Client: The target is a DUF111 family protein from Eubacteriales, possibly just one domain: MNGEIFSYLYEKLFEIGALDVYTQSIYMKKNRPAVKLSVLCIEKDLNNICTEILKQTTTFGVRYKKLSRMVLERRNIKVKSKFGNIFIKVAYYDGRILKYTPEYEQCKEISKNFNIPIRVVYDEINHEISKYIKTLSKGD

The starting design is a 70-residue minibinder: GYDDDENAVYLVEMYLYLDGSPTYTYPEDGTFLEVNGKIFDYAEDYPNLSPEDKAEVEAMIAAYEAEADQ

Computed backbone of the complex, before any changes:
Amino acid sequence: MNGEIFSYLYEKLFEIGALDVYTQSIYMKKNRPAVKLSVLCIEKDLNNICTEILKQTTTFGVRYKKLSRMVLERRNIKVKSKFGNIFIKVAYYDGRILKYTPEYEQCKEISKNFNIPIRVVYDEINHEISKYIKTLSKGD
Amino acid sequence: GYDDDENAVYLVEMYLYLDGSPTYTYPEDGTFLEVNGKIFDYAEDYPNLSPEDKAEVEAMIAAYEAEADQ
Repeated sequence: MNGEIFSYLYEKLFEIGALDVYTQSIYMKKNRPAVKLSVLCIEKDLNNICTEILKQTTTFGVRYKKLSRMVLERRNIKVKSKFGNIFIKVAYYDGRILKYTPEYEQCKEISKNFNIPIRVVYDEINHEISKYIKTLSKGD
Repeated sequence: GYDDDENAVYLVEMYLYLDGSPTYTYPEDGTFLEVNGKIFDYAEDYPNLSPEDKAEVEAMIAAYEAEADQ
């Protein structure tokens, strides 16, 4: 299986709904070099993803399993900043804010538009978010 | 944390030999084929077969697939 087909398969899998696609270089029995292909998807896309893999590769079968997940409660919140309105993801545990993060793409856009190193953008935004979060915990 | 069944994620896995040899899943391949009086395991034995035996294995696979399509 050559790199061109693998690159096509990668793009196709995302087109049909894969949440992520990744590979691992492995050695199988008798020290034979191989690649493990892994795809994450939700149930509605499972059949299409499995079918595409079977059509495009030398495998005669695929394995799949349903994953259990533990996930934090999350909300997207709009915060006003010196760079304009930004969206942050806030995660909760036991009813309290546990962590928050701005989205990378927003930080990248701000860095580009204001000609500021992305690290500096990240620091400024995190500072603004920290102030905002404090007002929420005091804002009865 | 919480697990959300409505957003359950599936993991799909498969293996590819770099030399283009076929890969299989067990136990769906658990019915081994007999080649020249020996039980054949496709995943282990195919790469080491003579060209003649590889051709016979490919013919057996094609026959199996044609039978399954009926």

Where do they meet?

Consultant: The binder's first strand pairs with the target's strands on both sides, along Val35 to Cys41 and Arg63 to Leu67. The binder's following loop reaches the target's Arg32, Thr59 and Phe60. Every structure and binding effect here is a computed prediction, not a measurement.

Client: The first variant changes tyrosine 15 to alanine. This first-strand ring rests against the target's Ile26, Met28 and Lys36.

Consultant: The predicted effect is positive, making this the best design so far. Ala15 touches only the target's Met28, while the binder's Met14 shifts its contacts and its Leu16 reaches the target's Leu37. Removing the ring may let the strand settle better.

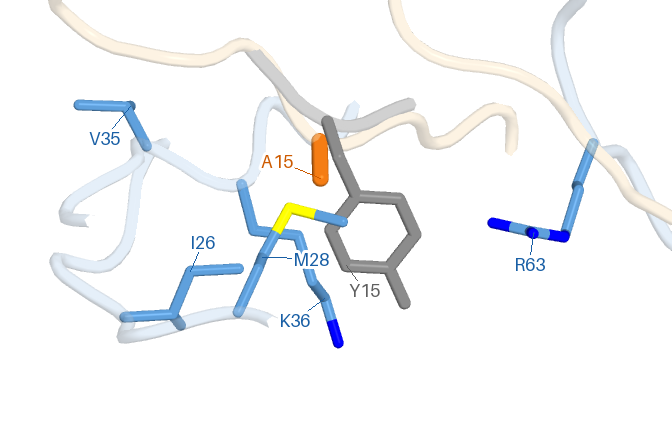
Tyrosine 15 to alanine, with the old side chain gray, the new one orange, and target residues including Ile26, Met28 and Lys36 blue. Here and below, any dashes link polar atoms that lie close in one sampled model; a bond that most other predictions lack is treated as absent in the text.

Client: What about aspartate 41 to glutamate, in the third strand? Asp41 has no consistent target contact.

Consultant: Computed binding is essentially unchanged, so Asp41 stays. Glutamate carries the same charge and finds no lasting partner either.

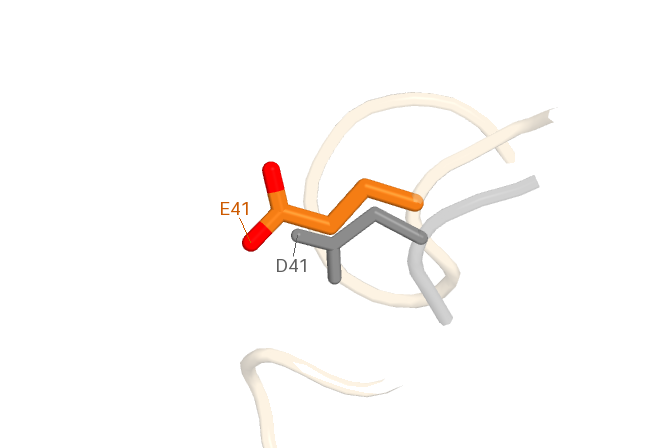
Aspartate 41 to glutamate, with the old binder superimposed on the new pose and no target residue near enough to draw.

Client: And glycine 20 to glutamate? This loop residue only grazes the target's Met1 and Thr58.

Consultant: That is predicted to diminish binding and is dropped. There is no reliable pose from which to read contacts. The loop may need a backbone shape that glycine adopts easily.

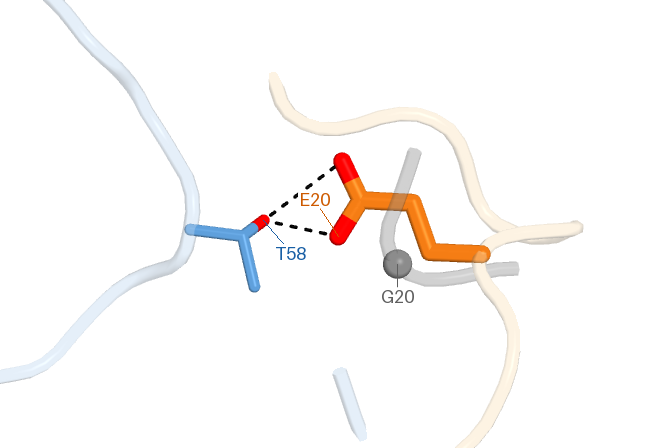
Glycine 20 to glutamate, near the target's Thr58.

Client: Next is methionine 14 to alanine. Met14 bonds through its backbone to the target's Leu37 and lies against Thr59, Gly61, Val62 and Arg63.

Consultant: Computed binding goes up sharply, and this becomes the best design so far. Ala14 keeps only the backbone bond. Elsewhere, the binder's Thr25 gains a hydrogen bond to the target's Gly61, and the binder's Glu28 a salt bridge to the target's Arg63. Methionine was probably too long for this space.

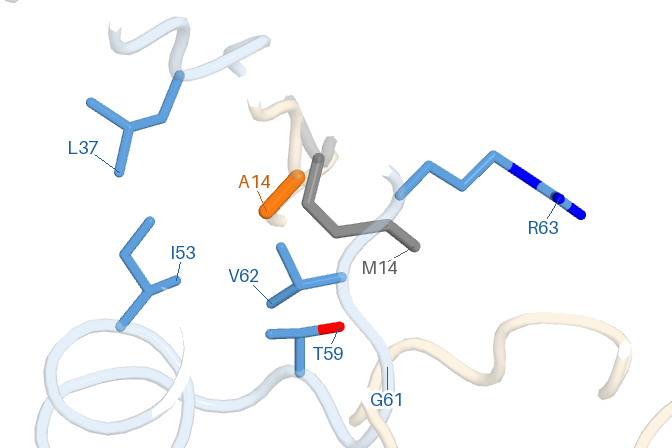
Methionine 14 to alanine, among the target's Leu37, Thr59, Gly61, Val62 and Arg63.

Client: Now valine 9 to glutamate with glutamate 34 to lysine. First-strand Val9 touches the target's Leu19, Leu40 and Arg69. Second-strand Glu34 pairs backbones with the target's Phe60.

Consultant: Together they are predicted to boost binding, so both join the best design so far. Glu9 retains only its backbone bond to the target's Leu67. Lys34 keeps its pairing, leans on the target's Phe60 and hydrogen-bonds to the backbone of the target's Leu54. Lysine's reach could explain the gain, but neither edit is tested alone.

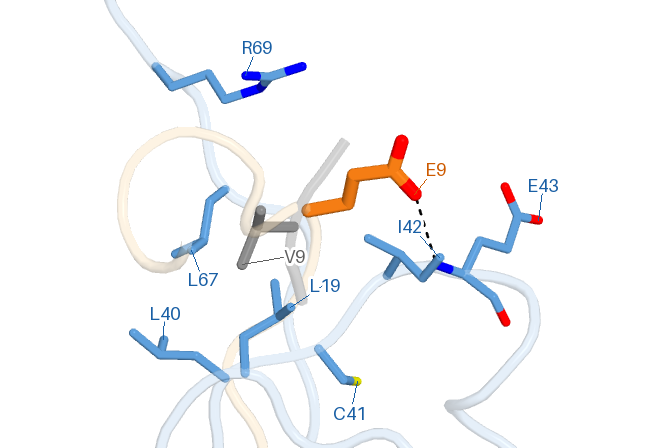
Valine 9 to glutamate, near the target's Leu19, Leu40, Leu67 and Arg69.

Client: How does leucine 18 to tyrosine fare? Loop residue Leu18 touches the target's Pro33 and Ala34, with backbone bonds to Met1 and Pro33.

Consultant: The predicted effect is neutral, and leucine remains. Tyrosine adds a hydrogen bond to the target's Ser25 and contact with Val35, but the retained backbone bonds may matter more.

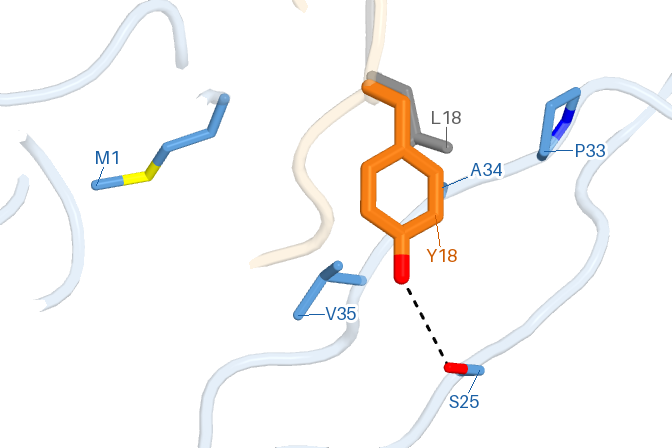
Leucine 18 to tyrosine, beside the target's Ser25, Pro33, Ala34 and Val35.

Client: Take glutamate 6 to phenylalanine, in the first helix. Glu6 has no regular partner on the target.

Consultant: Computed binding holds level, so the edit is left out. Phe6 meets the target's Arg74 and bonds through its backbone to Arg69, contacts perhaps too peripheral to matter.

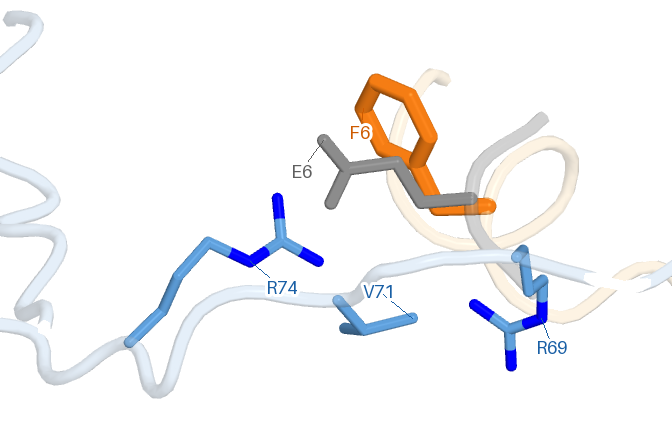
Glutamate 6 to phenylalanine, near the target's Arg69, Val71 and Arg74.

Client: What about glutamate 9 to valine with phenylalanine 32 to tyrosine? Glu9 has just its backbone bond. Second-strand Phe32 sits against the target's Asn47, Cys50 and Tyr64.

Consultant: The pair is predicted to leave binding about the same and is not adopted. Val9 regains its earlier contacts, while Tyr32 keeps the ring's contacts and hydrogen-bonds to the target's Asn47. This hints that Lys34 drove the earlier gain, though these edits could offset each other.

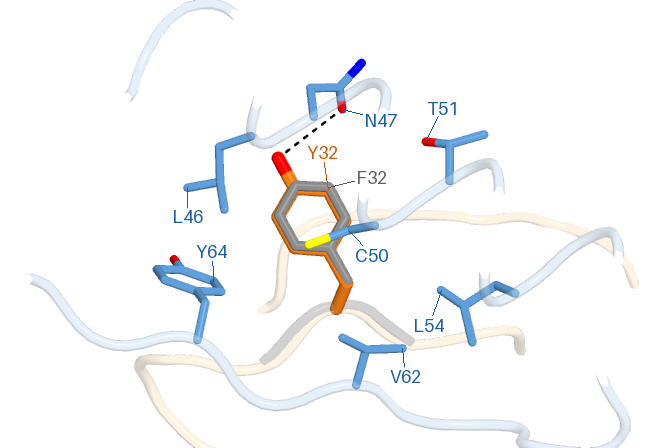
Phenylalanine 32 to tyrosine, beside the target's Asn47, Cys50 and Tyr64.

Client: Then alanine 14 to valine? Ala14 has only its backbone bond to the target's Leu37.

Consultant: Computed binding hardly moves, and alanine stays. Valine reaches the target's Leu37, Ile53, Thr59 and Val62. The space seems to accept a short, branched side chain more readily than methionine, without rewarding the extra contact.

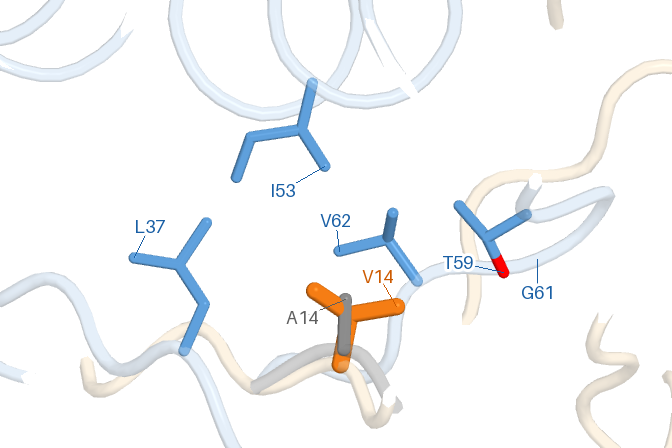
Alanine 14 to valine, among the target's Leu37, Ile53, Thr59 and Val62.

Client: And alanine 8 to tryptophan? Just before the first strand, Ala8 brushes the target's Cys41, Leu67 and Arg69.

Consultant: The predicted effect is negligible, so Ala8 is retained. Tryptophan rests on the target's Leu67, probably too exposed to gain much from its large ring.

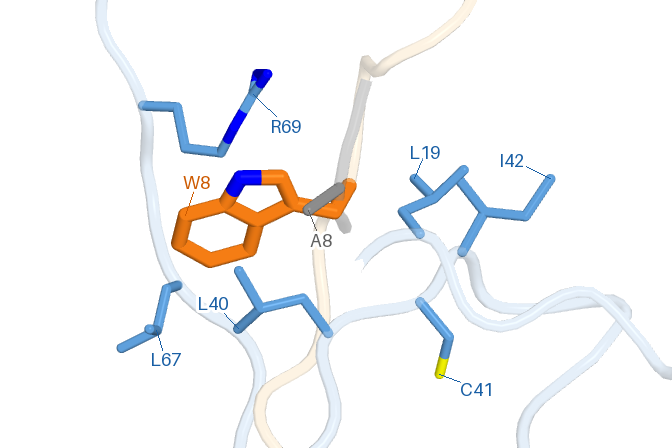
Alanine 8 to tryptophan, near the target's Cys41, Leu67 and Arg69.

Client: Consider glutamate 9 to arginine with phenylalanine 32 to glycine. Glu9 pairs with the target's Leu67, and Phe32 with the target's Val62, its ring against Asn47, Cys50 and Tyr64.

Consultant: Computed binding goes down steeply, and neither edit is kept. Arg9 touches the target's Leu19 and Ile42 but brings positive charge close to Arg69. Gly32 loses all steady contact, and the binder's Gly30 loses its backbone bond to the target's Tyr64. Repulsion, the missing ring and a floppier strand are all plausible causes that this variant cannot separate.

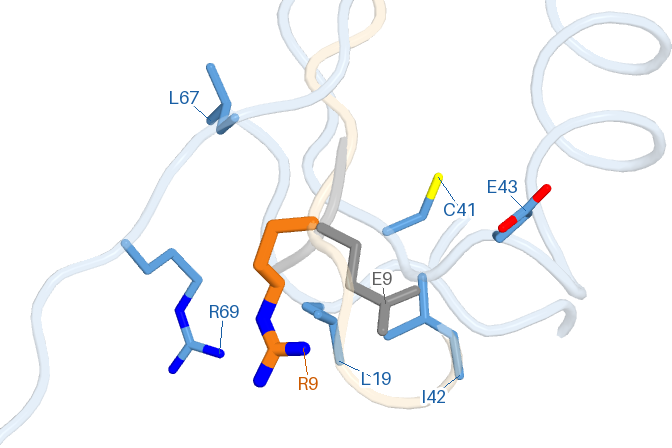
Glutamate 9 to arginine, near the target's Leu19, Ile42 and Arg69.

Client: What of alanine 15 to isoleucine? Ala15 touches only the target's Met28.

Consultant: No real change in binding is predicted, so alanine remains. Isoleucine also reaches the target's Ile26. As tyrosine touched that too, yet fared worse than alanine, modest size seems more important than that contact.

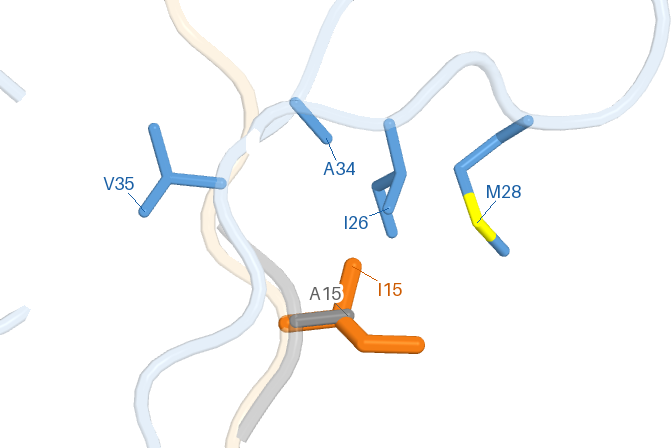
Alanine 15 to isoleucine, beside the target's Ile26 and Met28.

Client: Now leucine 16 to phenylalanine with leucine 33 to phenylalanine. First-strand Leu16 contacts the target's Met1, Thr57 and Thr59. Second-strand Leu33 skims the target's Leu54, Phe60 and Gly61.

Consultant: The predicted effect is negative, and both leucines stay. Phe16 additionally reaches the target's Leu37 and Ile53, while Phe33 remains marginal. The binder's Ser21 loses its backbone hydrogen bond to the target's Thr58. Phe16 may displace the loop, or Phe33 may disturb the binder's fold.

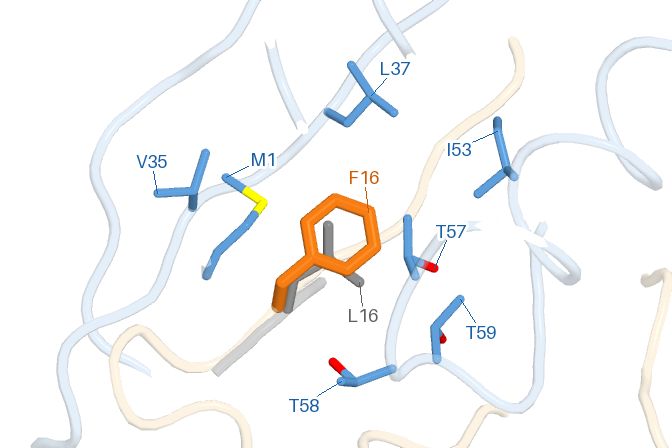
Leucine 16 to phenylalanine, among the target's Met1, Leu37, Ile53, Thr57 and Thr59.

Client: And leucine 18 to lysine? Leu18 still lies on the target's Pro33 and Ala34, its backbone bonded to Met1 and Pro33.

Consultant: Computed binding stays similar, so lysine is passed over. It adds contact with the target's Val35 and loses the bond to Met1. With tyrosine also tolerated, this position appears permissive.

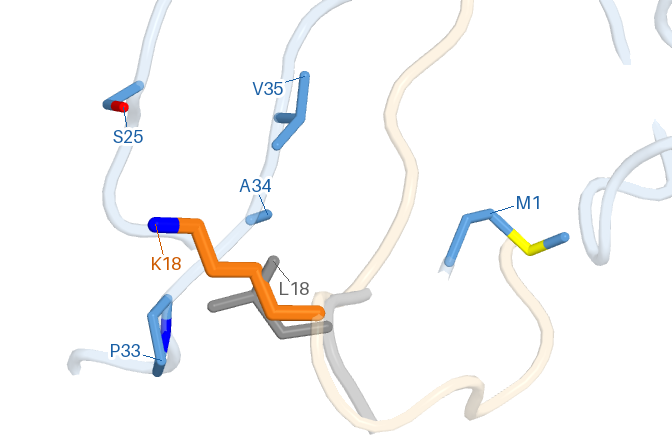
Leucine 18 to lysine, near the target's Met1, Pro33, Ala34 and Val35.

Client: How about aspartate 5 to arginine, in the first helix? Asp5 makes no persistent target contact.

Consultant: The predicted effect is again neutral, and Asp5 stays. Arginine forms a salt bridge with the target's Asp20 and touches Leu40. Competition from water may make such an outlying charge pair worth little.

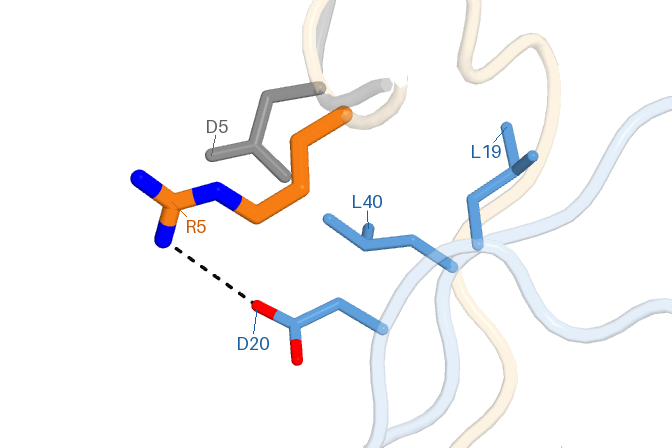
Aspartate 5 to arginine, near the target's Leu19, Asp20 and Leu40.

Client: What happens with glutamate 13 to proline? Midway along the first strand, Glu13 has a salt bridge to the target's Lys36 and a backbone bond to Arg63.

Consultant: This edit is predicted to diminish binding, so Glu13 is kept. Both interactions disappear. Proline has neither a charge nor a backbone NH to donate, and probably distorts the strand too.

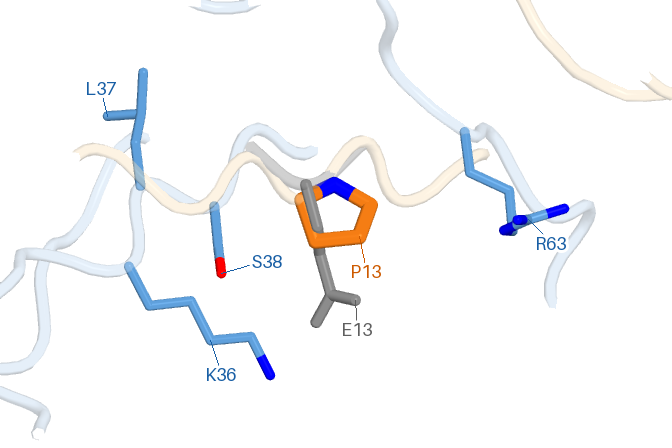
Glutamate 13 to proline, beside the target's Lys36, Leu37, Ser38 and Arg63.

Client: Which design is best overall?

Consultant: The one combining tyrosine 15 to alanine, methionine 14 to alanine, valine 9 to glutamate and glutamate 34 to lysine. Its computed binding is far above the starting design's, with a confidently predicted interface: GYDDDENAEYLVEAALYLDGSPTYTYPEDGTFLKVNGKIFDYAEDYPNLSPEDKAEVEAMIAAYEAEADQ

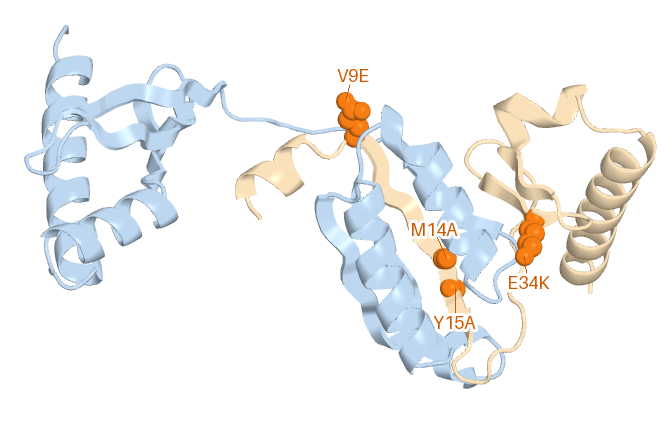
The final complex, with the target pale blue, the binder pale orange and side chains that differ from the start as orange spheres.

Client: So what does this target want from a binder?

Consultant: The predictions favor an unbroken strand at binder positions 9 to 16, pairing with the target on both sides. Positions 14 and 15 suit alanine, with valine and isoleucine respectively doing about as well. They favor keeping Glu13 opposite the target's Lys36, leucine at 16 and glycine at 20. In the second strand, they point to an aromatic ring at 32 and lysine at 34, though the evidence for 16, 32 and 34 comes from paired edits.

The binder's Tyr10, Leu11 and Val12 supply hydrophobic contact, and its Asp19 and Glu28 pair with the target's Arg32 and Arg63, but these are untested. Extra contacts at binder positions 5, 6, 8 and 18 bring no predicted gain.

The predictions argue against methionine at 14, tyrosine at 15, proline at 13 and glutamate at 20, as well as paired phenylalanines at 16 and 33 and, most strongly, arginine at 9 combined with glycine at 32.